# Recognizing a surface of mixed charge and grease

A site that mixes arginines and lysines with aromatic rings, prolines and exposed backbone poses a problem of chemical matching. A binder must cover the nonpolar patches without leaving the polar groups between them short of partners. The target here was an HlyB-like 4HB MCP domain-containing methyl-accepting chemotaxis receptor from a Marinimicrobia bacterium, and the binder was a 91-residue miniprotein.

Target sequence: MKNLLARGGIEFLAVLLGISGSLWVDDYRIDLANQEKTIVTLQSLGKELRDAKKYGDIRVQRIENESKALHYIIDNWGDIIPDSLMSIELGNWNLMLSLKAYLAFHPPKAIYNSLSNDGSIGLISNPELKKKINQVFEIRMNHLVEGIENQQYFYRRFNDYIIRNHPQLTNPDLTGRQKELEAFLSDRAIYGFLNEQKNMRDFVKGVIGAHLKEIQDLILTIDVYLERT

Starting binder: GEKKVIIRATFSGTEYEADLTYDPDDDIFENPVLEFTRVPADNSDIKSILSLAADFVVEDVVFGIATEDDFLEYMRDIMGDGYTFSLEAVN

A model of the two together, with the target as the first chain:
């Protein structure tokens, strides 16, 4: 009786310790894998964020240059030399194309989307990182998308007006366009569109500027986290 | 490696062309070269249009942010239905 109970108790405890040890080893392996994946995830996000920052800095400078040209035309309405619309260049484009077009700011999100879809973002347990990642990739980017969509709607209206009311300005053959450029510069509806465009460019620049500040702050937070880990 | 995209614009049956060369493994914003291969020498309007298209390709299509269909929609919204655009990847 005594030896049977003592032997049965020892064997029962050995099984419990074996099960508990196996579960503890499995938990430890999962924790290591999750930590390693968090580090790789943050490194990948950091690269995307640095690329987005460089891209955004270029786009802000282009928006600033385009806004200067737009302000010049608005402030000097009635005194604009018609040929200057074709002969003055802003970066890679002539002034006329710079009024009719913009490059939308589309910050890179492909790495974030992949990591969100496979659950890698969800493994990040640090509350500060979770908050800043959400601010950059969800909150601010949705605000940017709304601003971009409003610009696209405006430019469709503006260019449709030009095509219908100033059709010779769509022809890349430049011969005999002096009178057409004069008509464009005396059209009060064009002046109205340019004033609406000015306000929209100022808004988008402000939203991009806020986004770039948030990106830089997140990059710093990631770097501190990776240094400590 | 170095990549090449041929950008074509057609207006009223006349085709214009530029070659965009870039290296996605390098500093993409400092390495692109645009060569106007079929553009009348004094047509700054077509050069500007092809430069806009190249800028979109470098900034949006090359980064994988936008699709070729997004490029074509963007160019149509700005230039109207009188223009047709195409992109041809060479490498």
């Amino acid at each position: 009786m005594k030896n049977l109970l003592a032997r049965g108790g020892i064997e029962f405890l050995a099984v419990l310790l074996g099960i508990s040890g196996s579960l503890w080893v499995d938990d430890y392996r999962i924790d290591l894998a999750n930590q390693e994946k968090t580090i790789v995830t943050l490194q990948s996000l950091g690269k995307e964020l640095r690329d987005a920052k460089k891209y955004g800095d270029i786009r802000v400078q282009r928006i600033e240059n385009e806004s200067k040209a737009l302000h010049y035309i608005i402030d000097n309405w009635g005194d604009i030399i018609p040929d200057s619309l074709m002969s003055i260049e802003l970066g890679n484009w002539n002034l006329m194309l710079s009024l009719k077009a913009y490059l939308a700011f589309h910050p890179p999100k492909a790495i974030y989307n992949s990591l969100s879809n496979d659950g890698s973002i969800g493994l990040i347990s640090n509350p500060e990182l979770k908050k800043k990642i959400n601010q950059v990739f969800e909150i601010r980017m949705n605000h940017l998308v709304e601003g971009i969509e409003n610009q696209q709607y405006f430019y469709r209206r503006f260019n449709d007006y030009i095509i219908r009311n100033h059709p010779q300005l769509t022809n890349p053959d430049l011969t005999g366009r002096q009178k057409e450029l004069e008509a464009f510069l005396s059209d009060r509806a064009i002046y109205g569109f340019l004033n609406e465009q000015k306000n929209m460019r100022d808004f988008v620049k402000g939203v991009i500027g806020a986004h770039l500040k948030e990106i830089q702050d997140l990059i710093l937070t990631i770097d501190v986290y990776l240094e400590r880990t | 490696g170095e990549k090449k995209v041929i950008i074509r614009a057609t207006f009223s049956g006349t085709e214009y062309e530029a070659d965009l060369t870039y290296d996605p493994d390098d500093d993409i914003f400092e390495n692109p070269v645009l060569e106007f291969t079929r553009v009348p020498a004094d047509n700054s309007d077509i050069k500007s249009i092809l430069s806009l298209a190249a800028d979109f390709v470098v900034e949006d299509v090359v980064f994988g942010i936008a699709t070729e269909d997004d490029f074509l929609e963007y160019m149509r919204d700005i230039m109207g239905d009188g223009y047709t655009f195409s992109l041809e990847a060479v490498n």

Every structure and every verdict on binding came from computation, not measurement. Each variant was built on, and compared with, the best design so far, called the parent.

## The binder's loops and helices

The first variant combined Phe29→Trp, Ile65→Val and Tyr74→Arg. Phe29 had rested on the target's Lys54, Tyr55 and Ile58, and Ile65 on its Tyr55, His106 and Pro108. Tyr74 had packed against target Tyr102 and Leu103 and hydrogen-bonded to the former's backbone. Predicted affinity was severely compromised. Both loop positions lost contact with Tyr55, and Arg74 made no backbone bond, but the blame could not be apportioned.

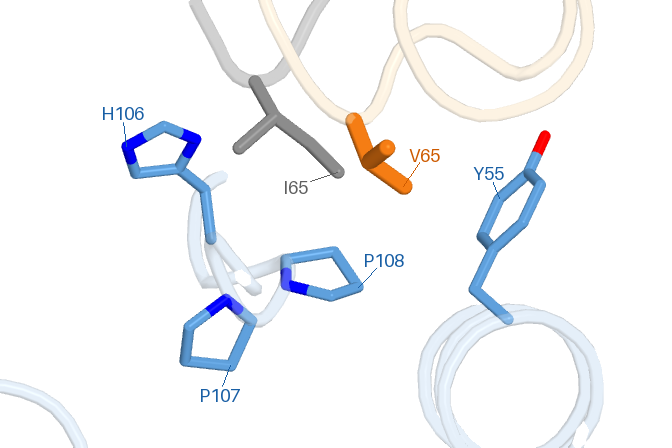
Ile65→Val beside target Tyr55, His106 and Pro108, with the old side chain gray, the new one orange and target residues blue. These views use one predicted model apiece and draw its polar contacts as dashes; the text counts only contacts that most of the models share.

Ser44→Pro, Asp45→Tyr and Val61→Ile came next. Ser44 had grazed target Met86 and Asn94, Asp45 had paired with target Arg177, and Val61 had no steady partner. The mutations made predicted binding stronger, and all three entered the parent. Pro44 met the target's Met86, Tyr45 lay among its Met86, Met96, Leu97, Pro172 and Leu174, and Ile61 remained uninvolved. Covering this greasy patch plausibly outweighed the lost salt bridge, although no mutation was tested alone.

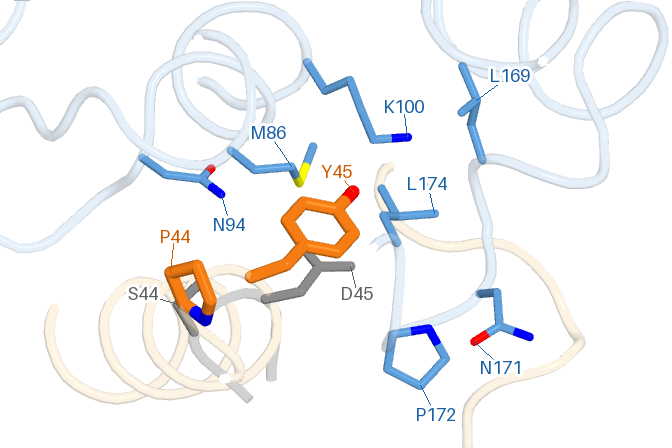
Asp45→Tyr and Ser44→Pro near target Met86, Pro172 and Leu174.

Tyr16→Asn replaced a ring in the binder's second strand that packed on target Pro172. The variant's modelled grip was far looser than before. No reliable bound arrangement emerged. Aromatic faces pair well with proline, and a small amide was probably a poor substitute.

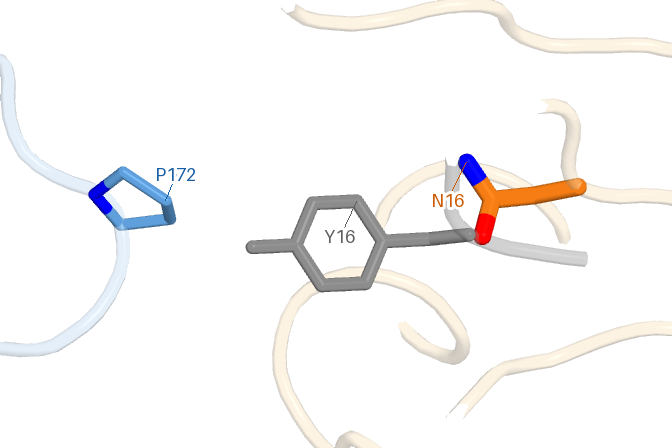
Tyr16→Asn beside target Pro172.

Ile49→Ala shortened a side chain in the binder's first helix that touched target Leu97. Binding was evaluated and predicted to suffer badly. The complex could not be modelled with confidence, so a cavity at the interface or within the binder was only a possible explanation.

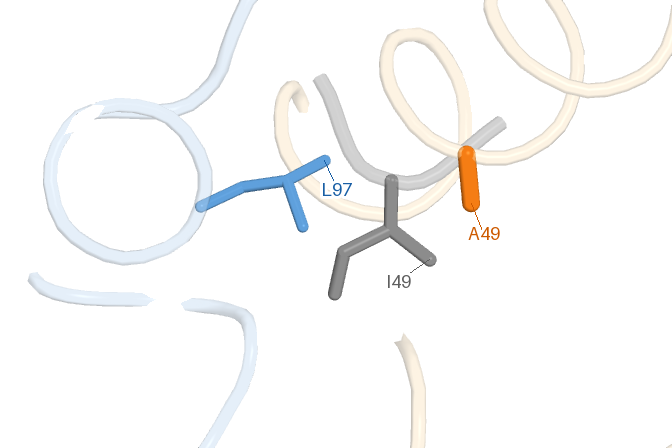
Ile49→Ala beside target Leu97.

Phe63→Lys removed a ring lying against the target's Asp51, Tyr55 and Pro108. Affinity was estimated to be far lower than the parent's. Lysine found no lasting contact, even with Asp51 nearby, suggesting that this spot called for a broad nonpolar face.

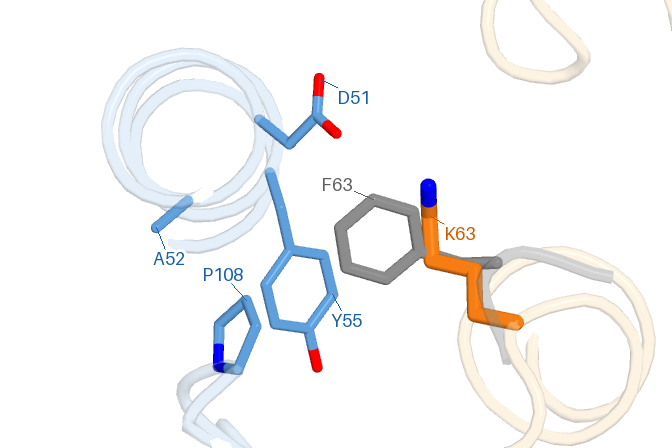
Phe63→Lys among target Asp51, Tyr55 and Pro108.

Asp55→Ser altered a binder residue that formed a salt bridge with target Arg62 and a hydrogen bond with target Trp93. Predicted affinity was heavily compromised. Serine only brushed both partners, and neighboring contacts with target Leu97 and Leu103 disappeared. It probably lacked the charge and reach to anchor the helix.

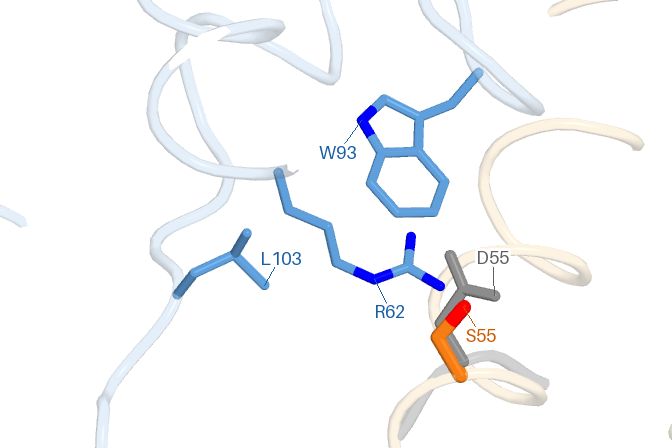
Asp55→Ser near target Arg62, Trp93 and Leu103.

Tyr74→Leu revisited the second-helix tyrosine that engaged target Tyr102 and Leu103. This mutation made computed binding weaker. Leucine scarcely reached either residue and, like arginine earlier, made no bond to the Tyr102 backbone. The position seemed to need both ring and hydroxyl.

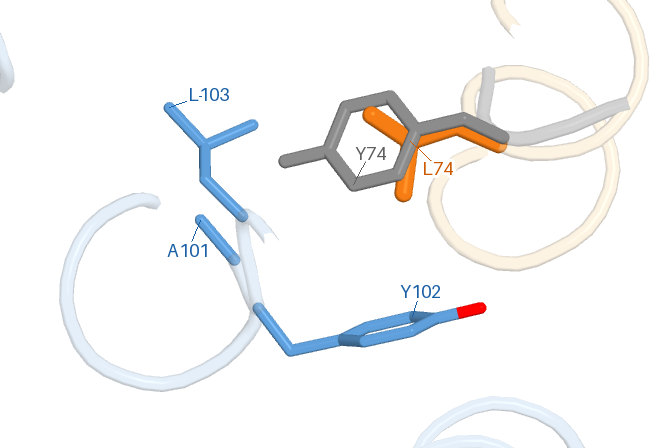
Tyr74→Leu beside target Ala101, Tyr102 and Leu103.

## The binder's strands and periphery

Tyr16→His placed a different ring at the position facing target Pro172. The predicted grip was much looser than before. Histidine held no steady contact, and packing on target Leu103 and Pro108 was lost elsewhere. A smaller, more polar ring apparently could not stand in for tyrosine.

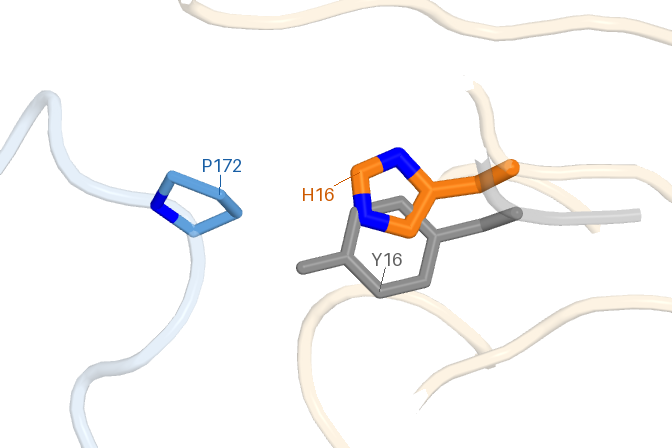
Tyr16→His beside target Pro172.

Val33→Lys changed a third-strand residue with no stable target contact. When evaluated, it hurt predicted binding. Lysine made no stable contact either, so direct interactions did not explain the result. Losing a strand-favoring valine may have unsettled the scaffold.

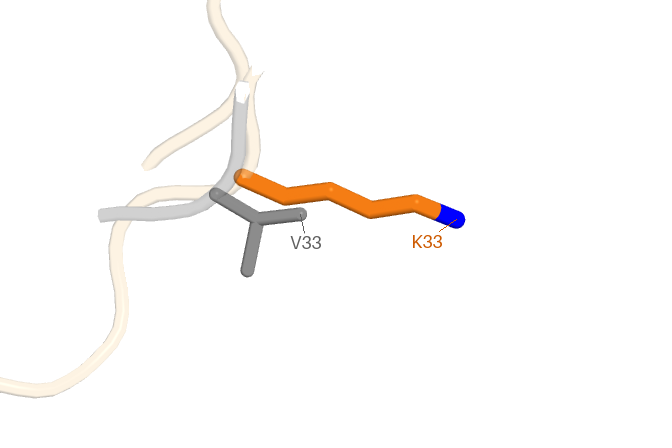
Val33→Lys, with no target residue close enough to be drawn.

Asp42→Trp, Asp77→His and Met79→His were introduced together. Asp42 and Met79 had only skimmed target Thr175 and Leu97, respectively, whereas Asp77 formed a salt bridge with target Arg156. The variant's estimated affinity fell far below the parent's. Trp42 reached target Asp173, His77 hydrogen-bonded to target Tyr102, and His79 stayed marginal. The vanished salt bridge was one suspect among several.

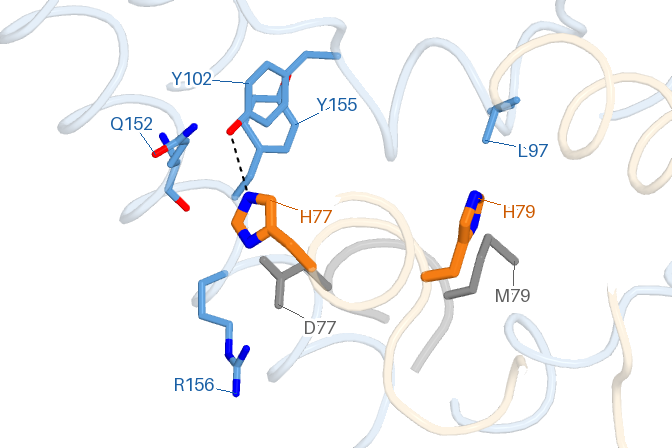
Asp77→His and Met79→His near target Leu97, Tyr102, Tyr155 and Arg156.

Another variant joined Tyr16→Leu, Asp27→His and Asn43→Gln. Tyr16 had packed on target Pro172, Asn43 had bonded to that proline's backbone, and Asp27 had paired with target Lys54. Predicted affinity was compromised. Leu16 and Gln43 merely grazed the proline, and His27 had no steady partner. Any of these losses could have contributed.

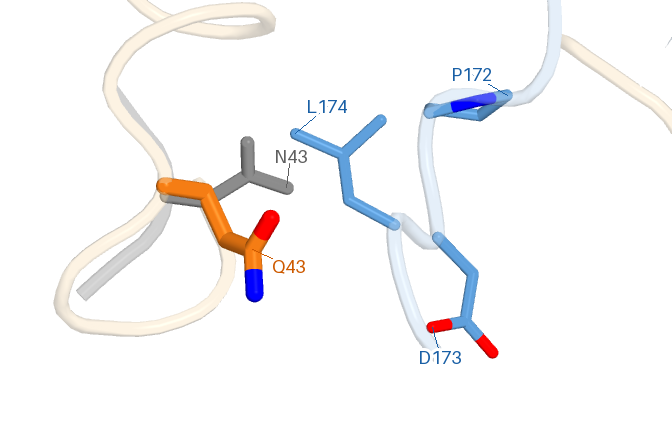
Asn43→Gln near target Pro172, Asp173 and Leu174.

Tyr83→Phe deleted the hydroxyl from a binder residue that bonded to the target's Thr170 backbone and packed on its Pro172. The deletion made modelled binding weaker. The ring still met the proline, which pointed to the missing hydrogen bond as the likely cost.

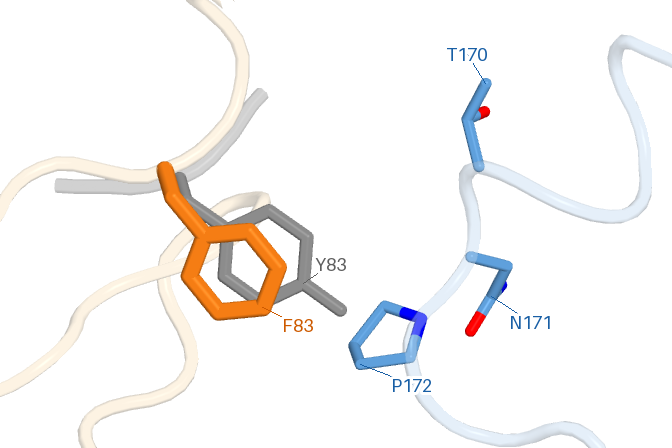
Tyr83→Phe beside target Thr170, Asn171 and Pro172.

## The helical face and its connecting loop

Leu52→Ile reshaped a side chain nestled among target Trp93, Leu97, Ala101 and Leu103. The computed grip was looser than before. The isomer retained only Trp93 and Leu97. Branching closer to the backbone probably fitted this hollow less well, despite similar hydrophobicity.

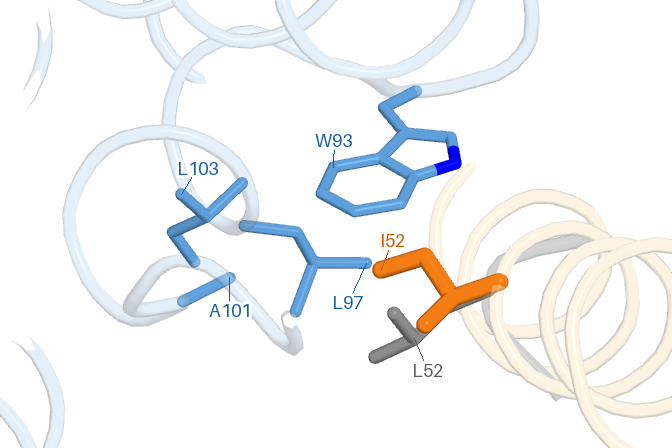
Leu52→Ile among target Trp93, Leu97, Ala101 and Leu103.

Ile65→Asp put a charge on the loop residue that packed against target Tyr55, His106 and Pro108. On evaluation it helped predicted binding, and this variant became the parent. Asp65 gave up that packing but formed a backbone-to-backbone hydrogen bond with His106. Binder Phe56 also settled onto His106, and binder Asp60 bonded to Tyr55. The benefit seemed to come from local repositioning, as the new carboxylate formed no salt bridge.

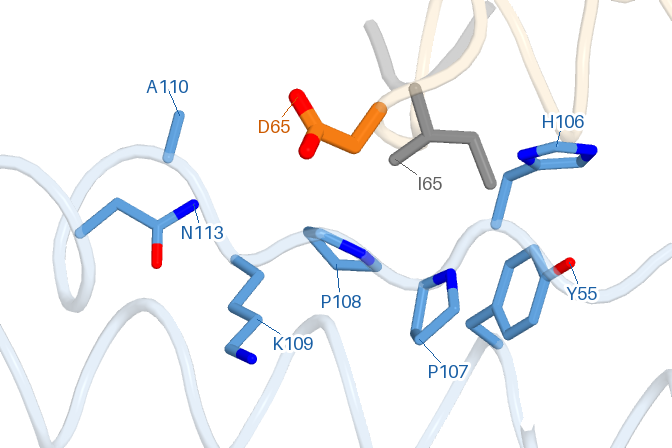
Ile65→Asp near target Tyr55, His106, Pro108 and Lys109.

Ile49→Phe, Leu52→Ile and Asp55→Arg all fell along the first helix. Ile49 had touched target Leu97, the other two had contacted target Trp93, and Asp55 had also paired with target Arg62. Affinity was estimated to be far below the parent's. No dependable complex was obtained. Repulsion between arginines, crowding by phenylalanine and the previously unfavorable isoleucine were all plausible causes.

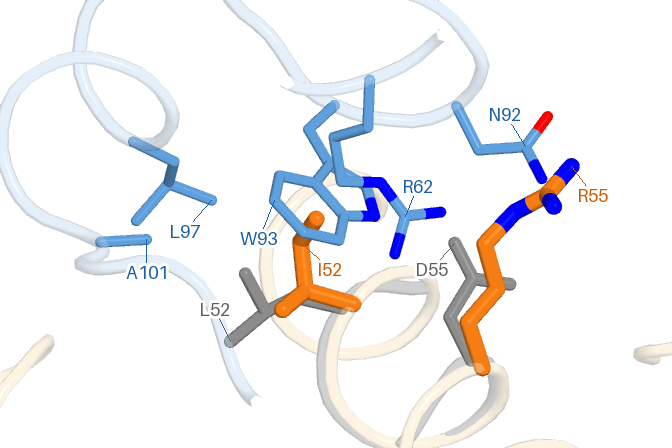
Asp55→Arg and Leu52→Ile, laid onto the parent's pose, near target Arg62, Trp93 and Leu97.

Ala66→Gln enlarged a loop residue resting on target His106. Predicted affinity was compromised. Glutamine still touched the histidine, but binder Phe56 and Asp60 lost their packing on it, and the Asp65 backbone bond disappeared. The extra bulk probably disturbed a close-fitting loop.

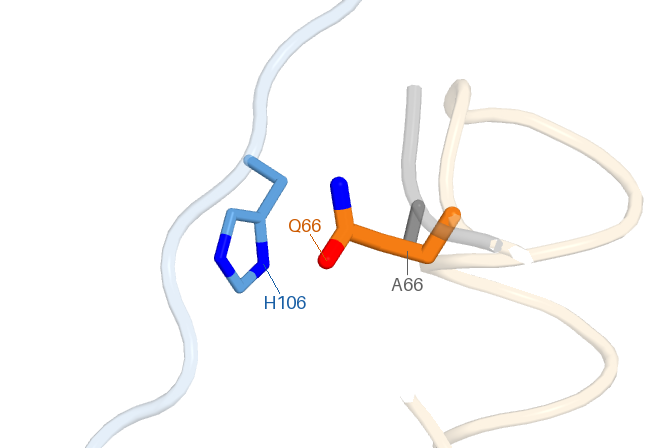
Ala66→Gln beside target His106.

Glu59→Tyr replaced a binder carboxylate that formed salt bridges with the target's Arg59 and Arg62. The mutation made predicted binding stronger and was carried forward. The ring packed on target Ile58 and Arg59, while binder Asp55 took up a salt bridge with Arg59 and binder Tyr74 bonded to Arg62. The binder apparently gained packing while other groups satisfied the arginines.

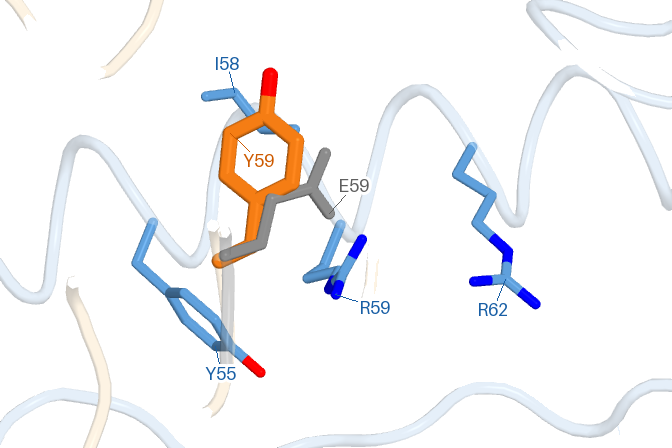
Glu59→Tyr among target Tyr55, Ile58, Arg59 and Arg62.

Met79→Pro changed a second-helix residue in glancing contact with target Leu97, Lys100 and Ile163. The modelled grip was looser than before. Proline packed on the target's Lys100, Asn159 and Ile163, but binder Tyr16 left target Pro172 and binder Leu52 left target Ala101. Lacking a backbone NH, proline may have distorted the helix and shifted the binder.

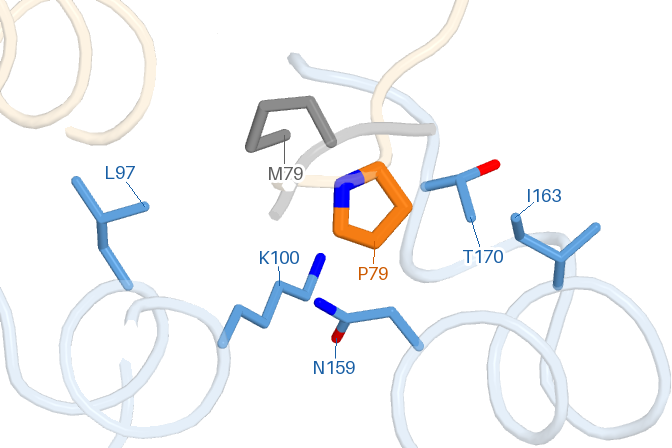
Met79→Pro near target Lys100, Asn159 and Ile163.

## What the target wants

The best design carried Ser44→Pro, Asp45→Tyr, Val61→Ile, Ile65→Asp and Glu59→Tyr. Its interface was modelled with confidence, and it was predicted to bind far better than the starting design.

Final binder: GEKKVIIRATFSGTEYEADLTYDPDDDIFENPVLEFTRVPADNPYIKSILSLAADFVVYDIVFGDATEDDFLEYMRDIMGDGYTFSLEAVN

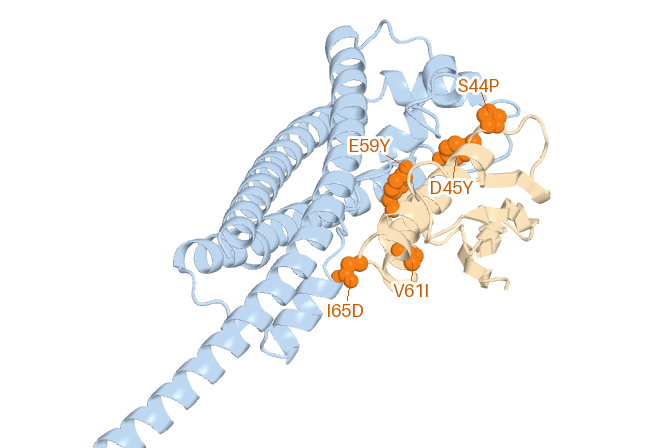
The whole final complex, with the target pale blue, the binder pale orange and the side chains that differ from the start as orange spheres.

The predictions favored aromatic rings at distinct places: binder Tyr16 on target Pro172, binder Phe63 against target Tyr55 and Pro108, and binder Tyr59 over target Ile58 and Arg59. At binder positions 74 and 83 they favored tyrosines, able to hydrogen-bond to the target's backbone at Tyr102 and Thr170. Binder Pro44 and Tyr45 suited the nonpolar patch near target Met86, though they were tested only together and with Ile61.

Along the first helix, the preference was for leucine at 52 beside target Trp93, a carboxylate at 55 facing target Arg62, and isoleucine at 49, even though its direct contact had faded in the final model. The following loop did best with Asp65 and a small Ala66 against target His106. Binder Asp77 kept its salt bridge to target Arg156, but its value was never isolated.

The predictions argued against shrinking the anchoring side chains, placing lysine at binder position 33 or 63, enlarging residue 66, or putting proline at 79. Salt bridges appeared negotiable where a ring could supply packing in their place, but not where a small neutral residue offered little in return.